A loop glycine, with no side chain to cover its backbone, marks this site on phosphohistidine phosphatase from Halomonadaceae. Nearby lie a helix leucine and several acidic residues, and facing them is a 63-residue minibinder. All structures and binding outcomes here come from computation, not measurement.

Target sequence: MSDRVMIMRHGKAKPGQPDADRELSERGCHDASRMGAWLAASLDEEWRRPLRVVASPFRRAQQTAILVAEPLGLTVETLELITPDDPVEPVIEWLLKHAAGTPWLLVSHMPLVGELTTRLVEGGRGQGMHFPTAAIASLEADVWAAGCARLSGFHTPADIS

Starting binder: MDEADRKMLARMSRKIAELERKIANGAFSSPEDERRTRRIHRDLTALFLRQVREVAEAEAAAQ

Each design mutates the current lead, which is initially the starting binder.

## Design 1

Arg11 to Glu and Met12 to Tyr alter the binder's first helix. Arg11 forms a salt bridge with target Asp3 and touches Ala100, while Met12 rests on target Leu96. Predicted binding is much weaker, with no reliable pose. Repulsion from Asp3 or crowding by the tyrosine could be responsible.

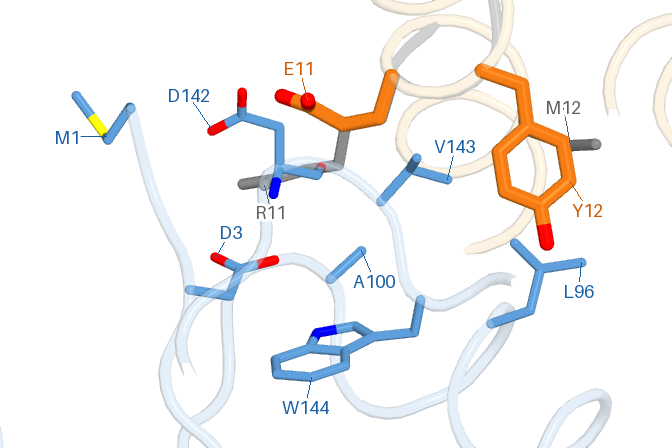
Arg11 to Glu and Met12 to Tyr, overlaid on the earlier pose near target Asp3 and Leu96, with old side chains gray, new ones orange and target residues blue. Here and below, any dashes link polar atoms that lie close in one sampled model; the text counts only contacts that most of the models share.

## Design 2

Ala4 to Lys comes with Leu47 to Pro. Ala4 grazes target Lys97, and Leu47 lies against target Leu96. Predicted affinity decreases sharply, and the binder cannot be placed with confidence. Proline lacks the backbone NH that a helix uses, so it may disrupt the second helix.

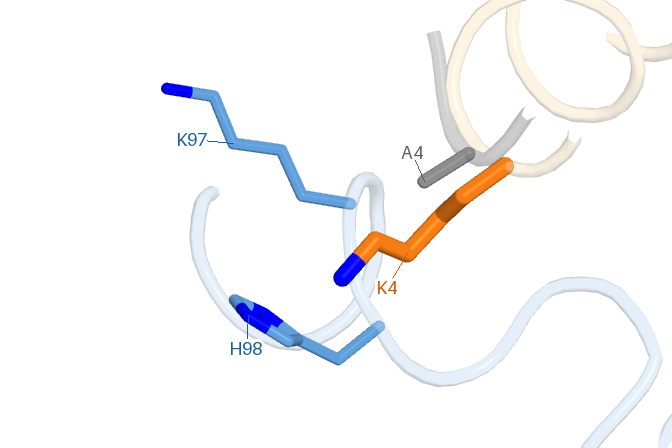
Ala4 to Lys beside target Lys97 and His98.

## Design 3

Pro31 to Arg changes a second-helix residue with no lasting target contact. Predicted affinity is essentially unchanged. The arginine also stays clear of the target, which probably explains the result, although binder Lys7 now touches target Ala100. The mutation is not kept.

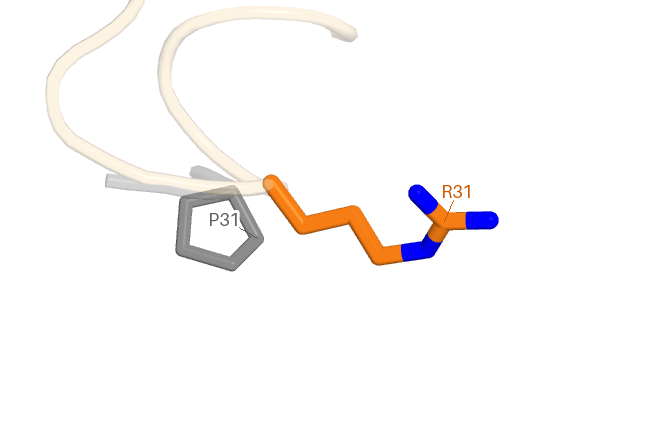
Pro31 to Arg, with no target residue near enough to show.

## Design 4

Arg11 to Ser removes the partner of target Asp3, and Leu44 to Ile reshapes a residue that brushes target Val143 and Ala145. The design is predicted to bind about as well and is not adopted. Both new residues pack against Val143, and Ile44 also against Ala145, perhaps offsetting the lost salt bridge.

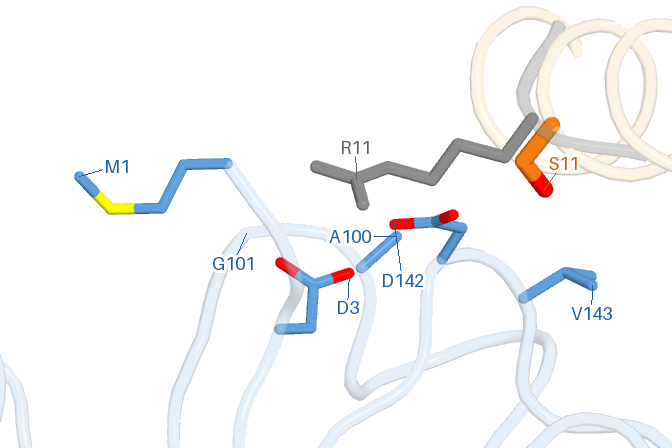
Arg11 to Ser near target Asp3, Ala100 and Val143.

## Design 5

Lys15 to Glu is paired with Arg36 to Lys. Lys15 leans on target Val143, and Arg36 hydrogen-bonds to the backbone of target Val121 and Gly147. Predicted affinity is lower. Glu15 still touches Val143 but brings negative charge near target Asp142. Lys36 keeps the Val121 bond, loses the Gly147 bond and gains a salt bridge with target Glu122. Either the repulsion or the lost bond may be to blame.

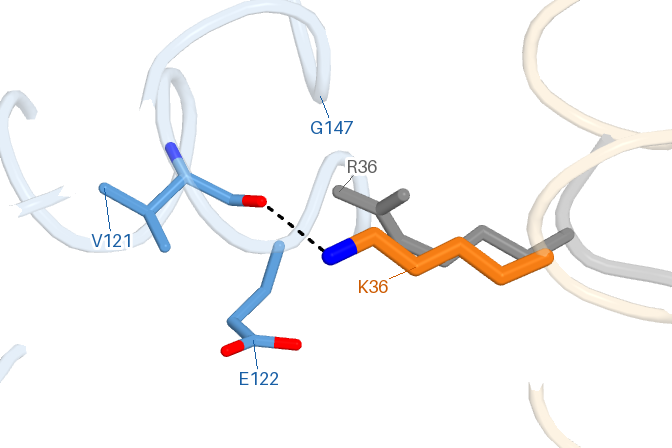
Arg36 to Lys near target Val121, Glu122 and Gly147.

## Design 6

Arg36 to Met replaces those same backbone-bonding groups, while Leu44 to Val shortens a side chain skimming target Val143 and Ala145. This is expected to be a weaker binder. Met36 only grazes target Glu122, and Val44 scarcely reaches target Ala145 and Cys148. The missing hydrogen bonds are a plausible cause.

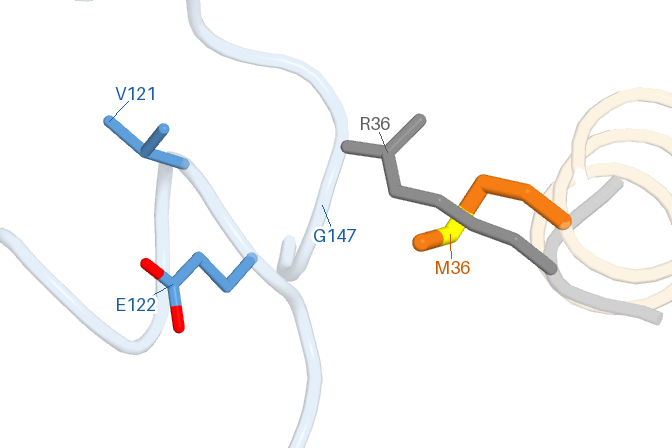
Arg36 to Met beside target Val121, Glu122 and Gly147.

## Design 7

Ile40 to Phe enlarges the second-helix residue resting on target Gly147. Predicted affinity is far lower, and no dependable pose emerges. Contact with glycine is contact with backbone, which probably leaves little room for a rigid ring.

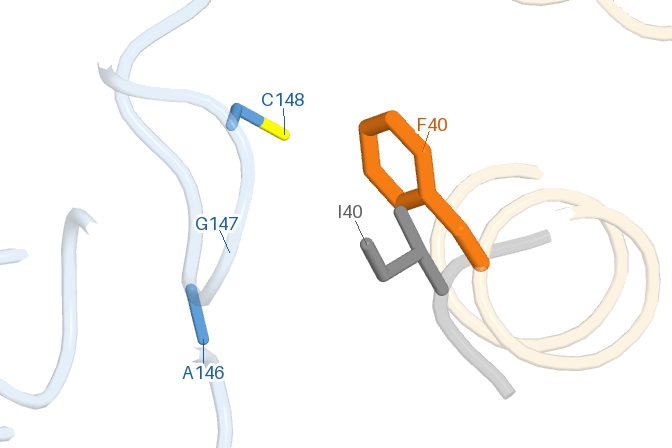
Ile40 to Phe facing target Ala146, Gly147 and Cys148.

## Design 8

Ile40 to Gln puts a longer, polar side chain opposite target Gly147. The design is predicted to bind worse. Gln40 hydrogen-bonds to the glycine's backbone, but binder Arg36 loses its bonds to target Val121 and Gly147. A new interaction, it seems, can cost a neighbor more than it earns.

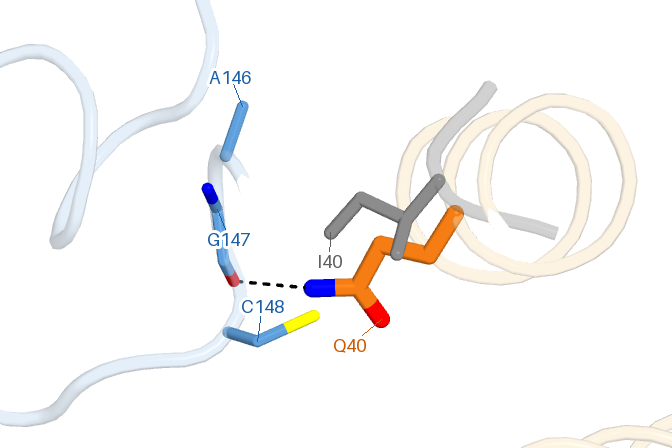
Ile40 to Gln facing target Ala146, Gly147 and Cys148.

## Design 9

Met8 to Asp replaces a first-helix residue lying across target Leu96 and Lys97. Predicted binding is far weaker. Asp8 hardly reaches either, and binder Met12 and Gln51 also lose Leu96, although binder Arg36 gains a salt bridge with target Glu122. A short, charged side chain likely unsettles the whole hydrophobic cluster.

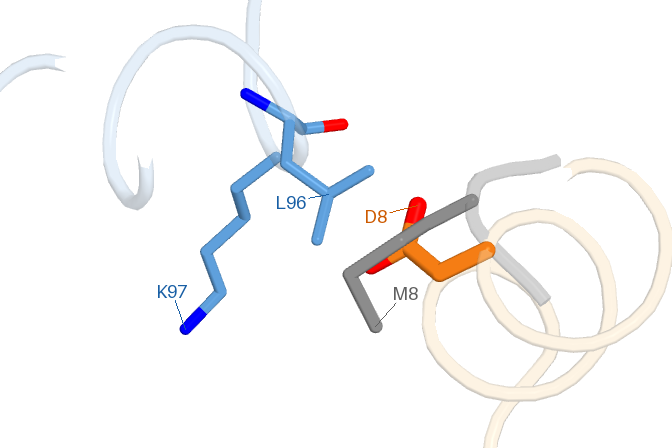
Met8 to Asp beside target Leu96 and Lys97.

## Design 10

Arg11 to Asn and Met12 to Trp revisit the contacts with target Asp3, Ala100 and Leu96. Predicted affinity decreases greatly, leaving no trustworthy pose. Since Design 4 tolerates losing Arg11, the bulky tryptophan is the likelier cause, though it is not tested alone.

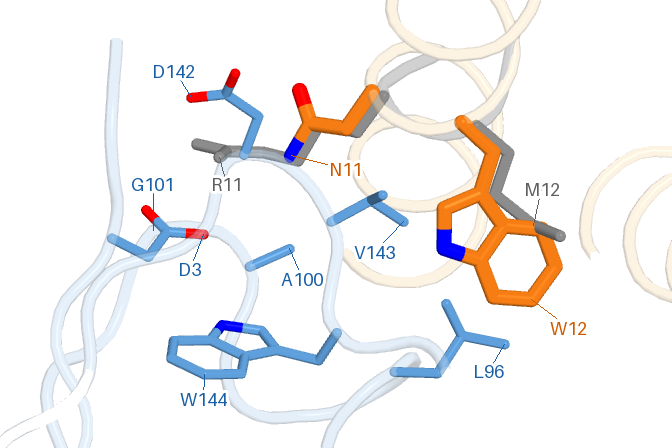
Arg11 to Asn and Met12 to Trp, overlaid on the earlier pose near target Asp3 and Leu96.

## Design 11

Arg36 to Leu changes only the residue bonded to the backbone of target Val121 and Gly147. Predicted binding is weaker. Leu36 merely brushes target Glu122, and its side chain cannot donate hydrogen bonds, which suggests that this spot rewards a long, polar residue.

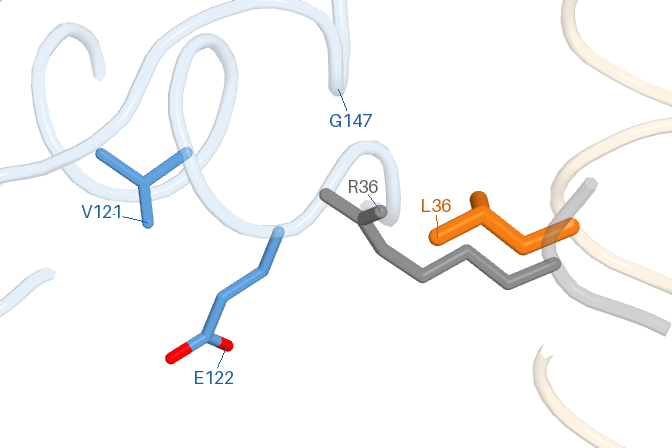
Arg36 to Leu near target Val121, Glu122 and Gly147.

## Design 12

Glu18 to Trp replaces an acid near target Asp142, and Leu47 to Ala trims a contact with target Leu96. The result is expected to be a weaker binder. Neither new residue holds a target contact. Binder Gln51 hydrogen-bonds to target Glu93, while binder Glu54 pairs with target Lys97 but approaches the like-charged Glu93. Lost packing may outweigh any relief of repulsion at position 18.

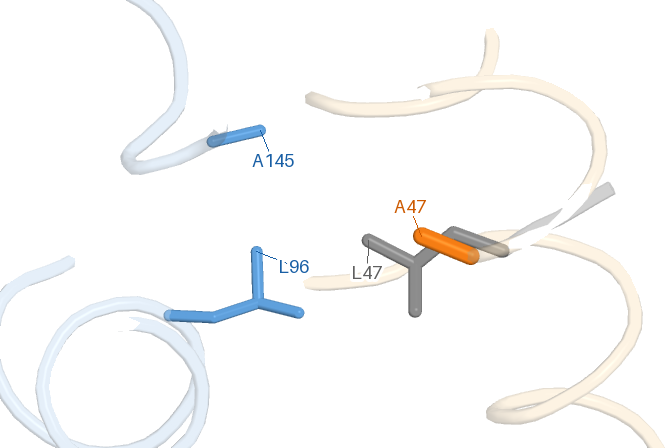
Leu47 to Ala near target Leu96 and Ala145.

## Design 13

Arg11 to His accompanies Arg39 to Tyr. Arg11 pairs with target Asp3, and Arg39 lightly touches target Glu122, Gly123 and Gly124. The design is predicted to bind much worse, and its placement is uncertain. Removing two positive charges beside acidic residues may be the reason.

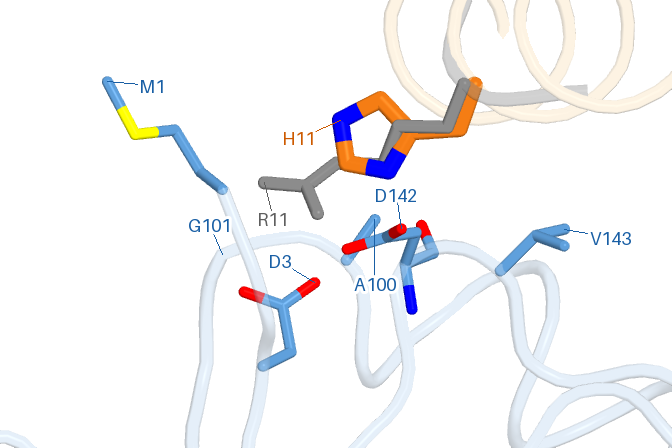
Arg11 to His near target Asp3, Ala100 and Asp142.

## Design 14

Ile40 to Thr sets a smaller side chain against target Gly147. Predicted affinity increases, and this becomes the current lead. Thr40 keeps the glycine contact, while binder Met8 loses target Lys97. The contacts do not explain the gain, though threonine's compact, partly polar shape may suit exposed backbone.

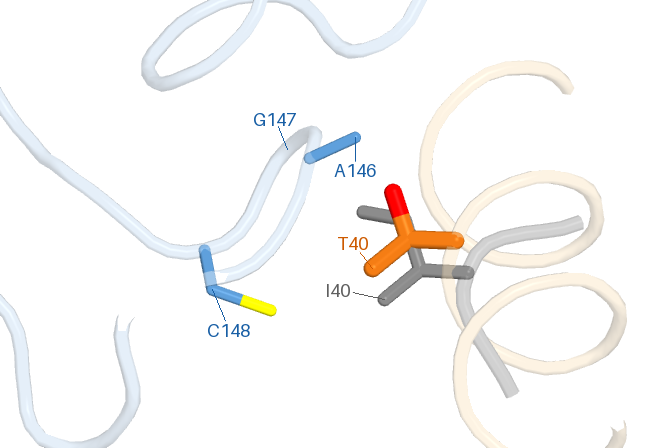
Ile40 to Thr facing target Ala146, Gly147 and Cys148.

## Design 15

Arg36 to Tyr replaces a residue that, in the current lead, lies against target Glu122. Predicted affinity is much lower. Yet Tyr36 keeps that contact and bonds to the backbone of target Val121, and binder Met8 regains target Lys97. These contacts give no clear explanation, but losing positive charge near Glu122 may matter.

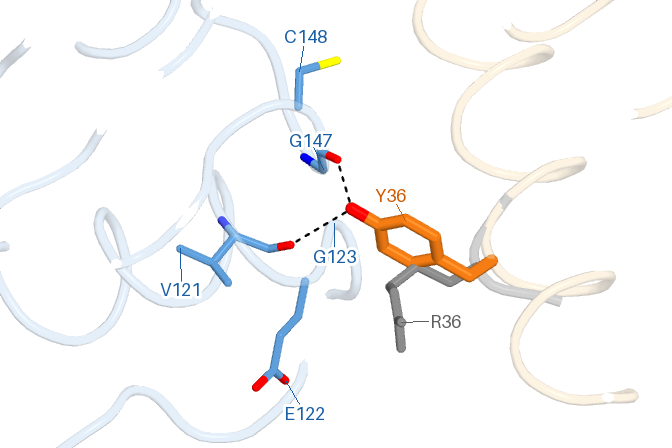
Arg36 to Tyr near target Val121, Glu122 and Gly147.

## Design 16

Leu44 to Met lengthens a residue just within reach of target Val143, Ala145 and Cys148. This is expected to be a far weaker binder. Met44 actually packs more closely against Val143 and Cys148, so the contacts leave the loss unexplained.

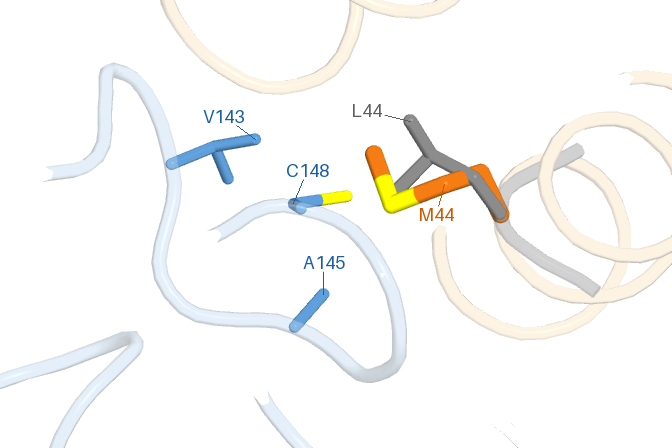
Leu44 to Met beside target Val143, Ala145 and Cys148.

## Design 17

Arg11 to Met and Lys15 to Gln neutralize two first-helix charges. Arg11 engages target Asp3, Ala100 and now the Asp142 backbone, while Lys15 rests on target Val143 and Cys148. Predicted binding is much weaker, without a convincing pose. This acidic patch probably favors some positive charge opposite it.

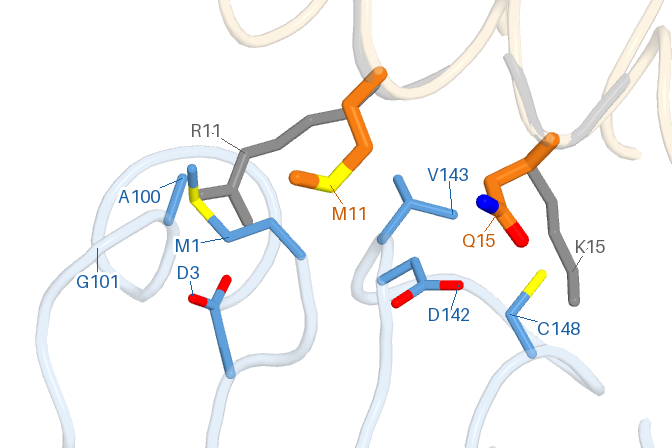
Arg11 to Met and Lys15 to Gln, overlaid on the earlier pose near target Asp3, Asp142 and Val143.

## Design 18

Lys7 to Gly joins Arg36 to Lys. Lys7 has no persistent target contact, and Arg36 touches target Glu122. Predicted affinity is higher, and both mutations enter the current lead. Lys36 keeps the Glu122 contact and bonds to the backbone of target Val121, while binder Arg39 settles onto target Gly123 and Gly124. That closer fit may explain the gain. Neither mutation earns sole credit, especially as Design 5 also carries Lys36, in different company.

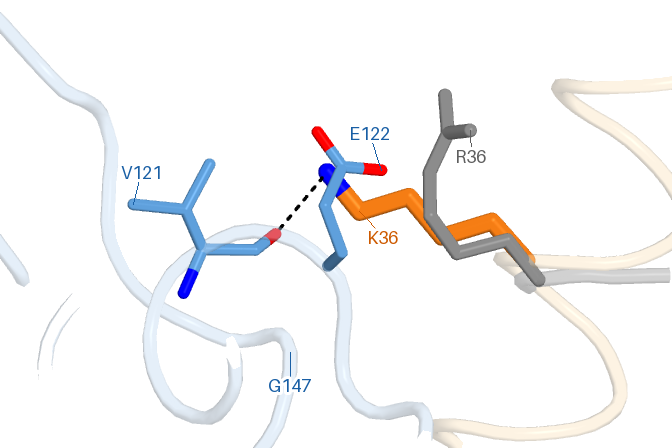
Arg36 to Lys beside target Val121, Glu122 and Gly147.

## Design 19

Arg11 to Lys is combined with Arg39 to Glu. Arg11 contacts target Asp3, Ala100, Asp142 and Val143, and Arg39 bonds to the backbone of target Glu122 while covering Gly123 and Gly124. Predicted affinity decreases. Lys11 retains only the Asp3 salt bridge, Glu39 pairs instead with target Arg125, and binder Glu32 nears the like-charged Glu122. The new charge pair apparently cannot replace the lost backbone bonds and packing.

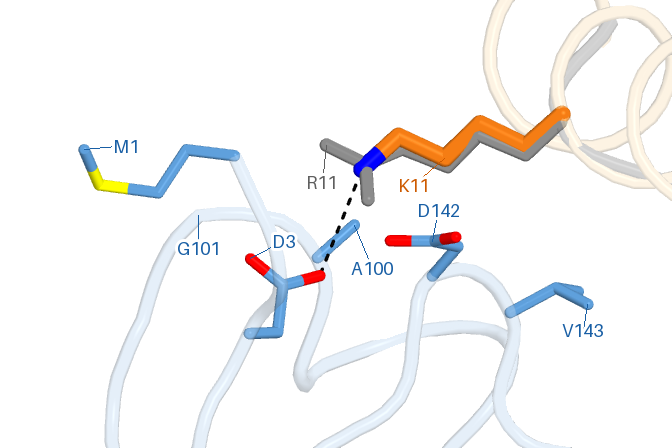
Arg11 to Lys near target Asp3, Asp142 and Val143.

## What the predictions favor

The best overall is Design 18, which carries Lys7 to Gly, Arg36 to Lys and Ile40 to Thr. It is predicted to bind much better than the start, with a confidently modelled interface.

Final binder: MDEADRGMLARMSRKIAELERKIANGAFSSPEDERKTRRTHRDLTALFLRQVREVAEAEAAAQ

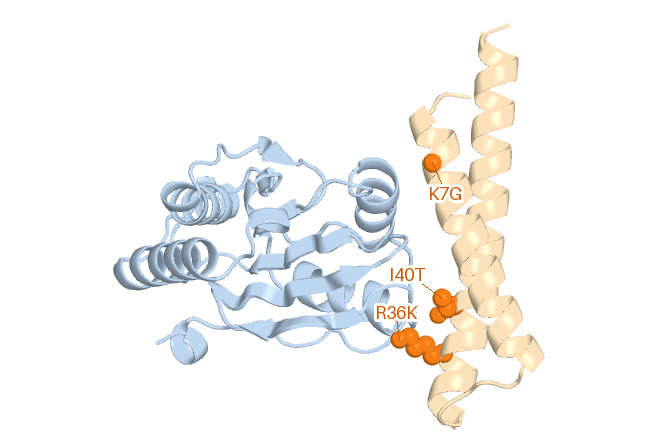
The final complex, with the target pale blue, the binder pale orange and side chains that differ from the start as orange spheres.

On the binder's first helix, the predictions favor flexible hydrophobic residues, Met8 and Met12, against target Leu96. They also favor long, positive side chains, Arg11 and Lys15, around target Asp3, Asp142 and Val143, although Ser11 is tolerated alongside Ile44. On the second helix, they favor a small Thr40 against target Gly147, with Lys36 and Arg39 donating hydrogen bonds to the backbone of target Val121 and Glu122.

Single mutations argue against Asp at binder position 8, Leu or Tyr at 36, Phe or Gln at 40, and Met at 44. Paired mutations suggest, less firmly, avoiding aromatics at 12, acids at 11, 15 and 39, and Pro or Ala at 47.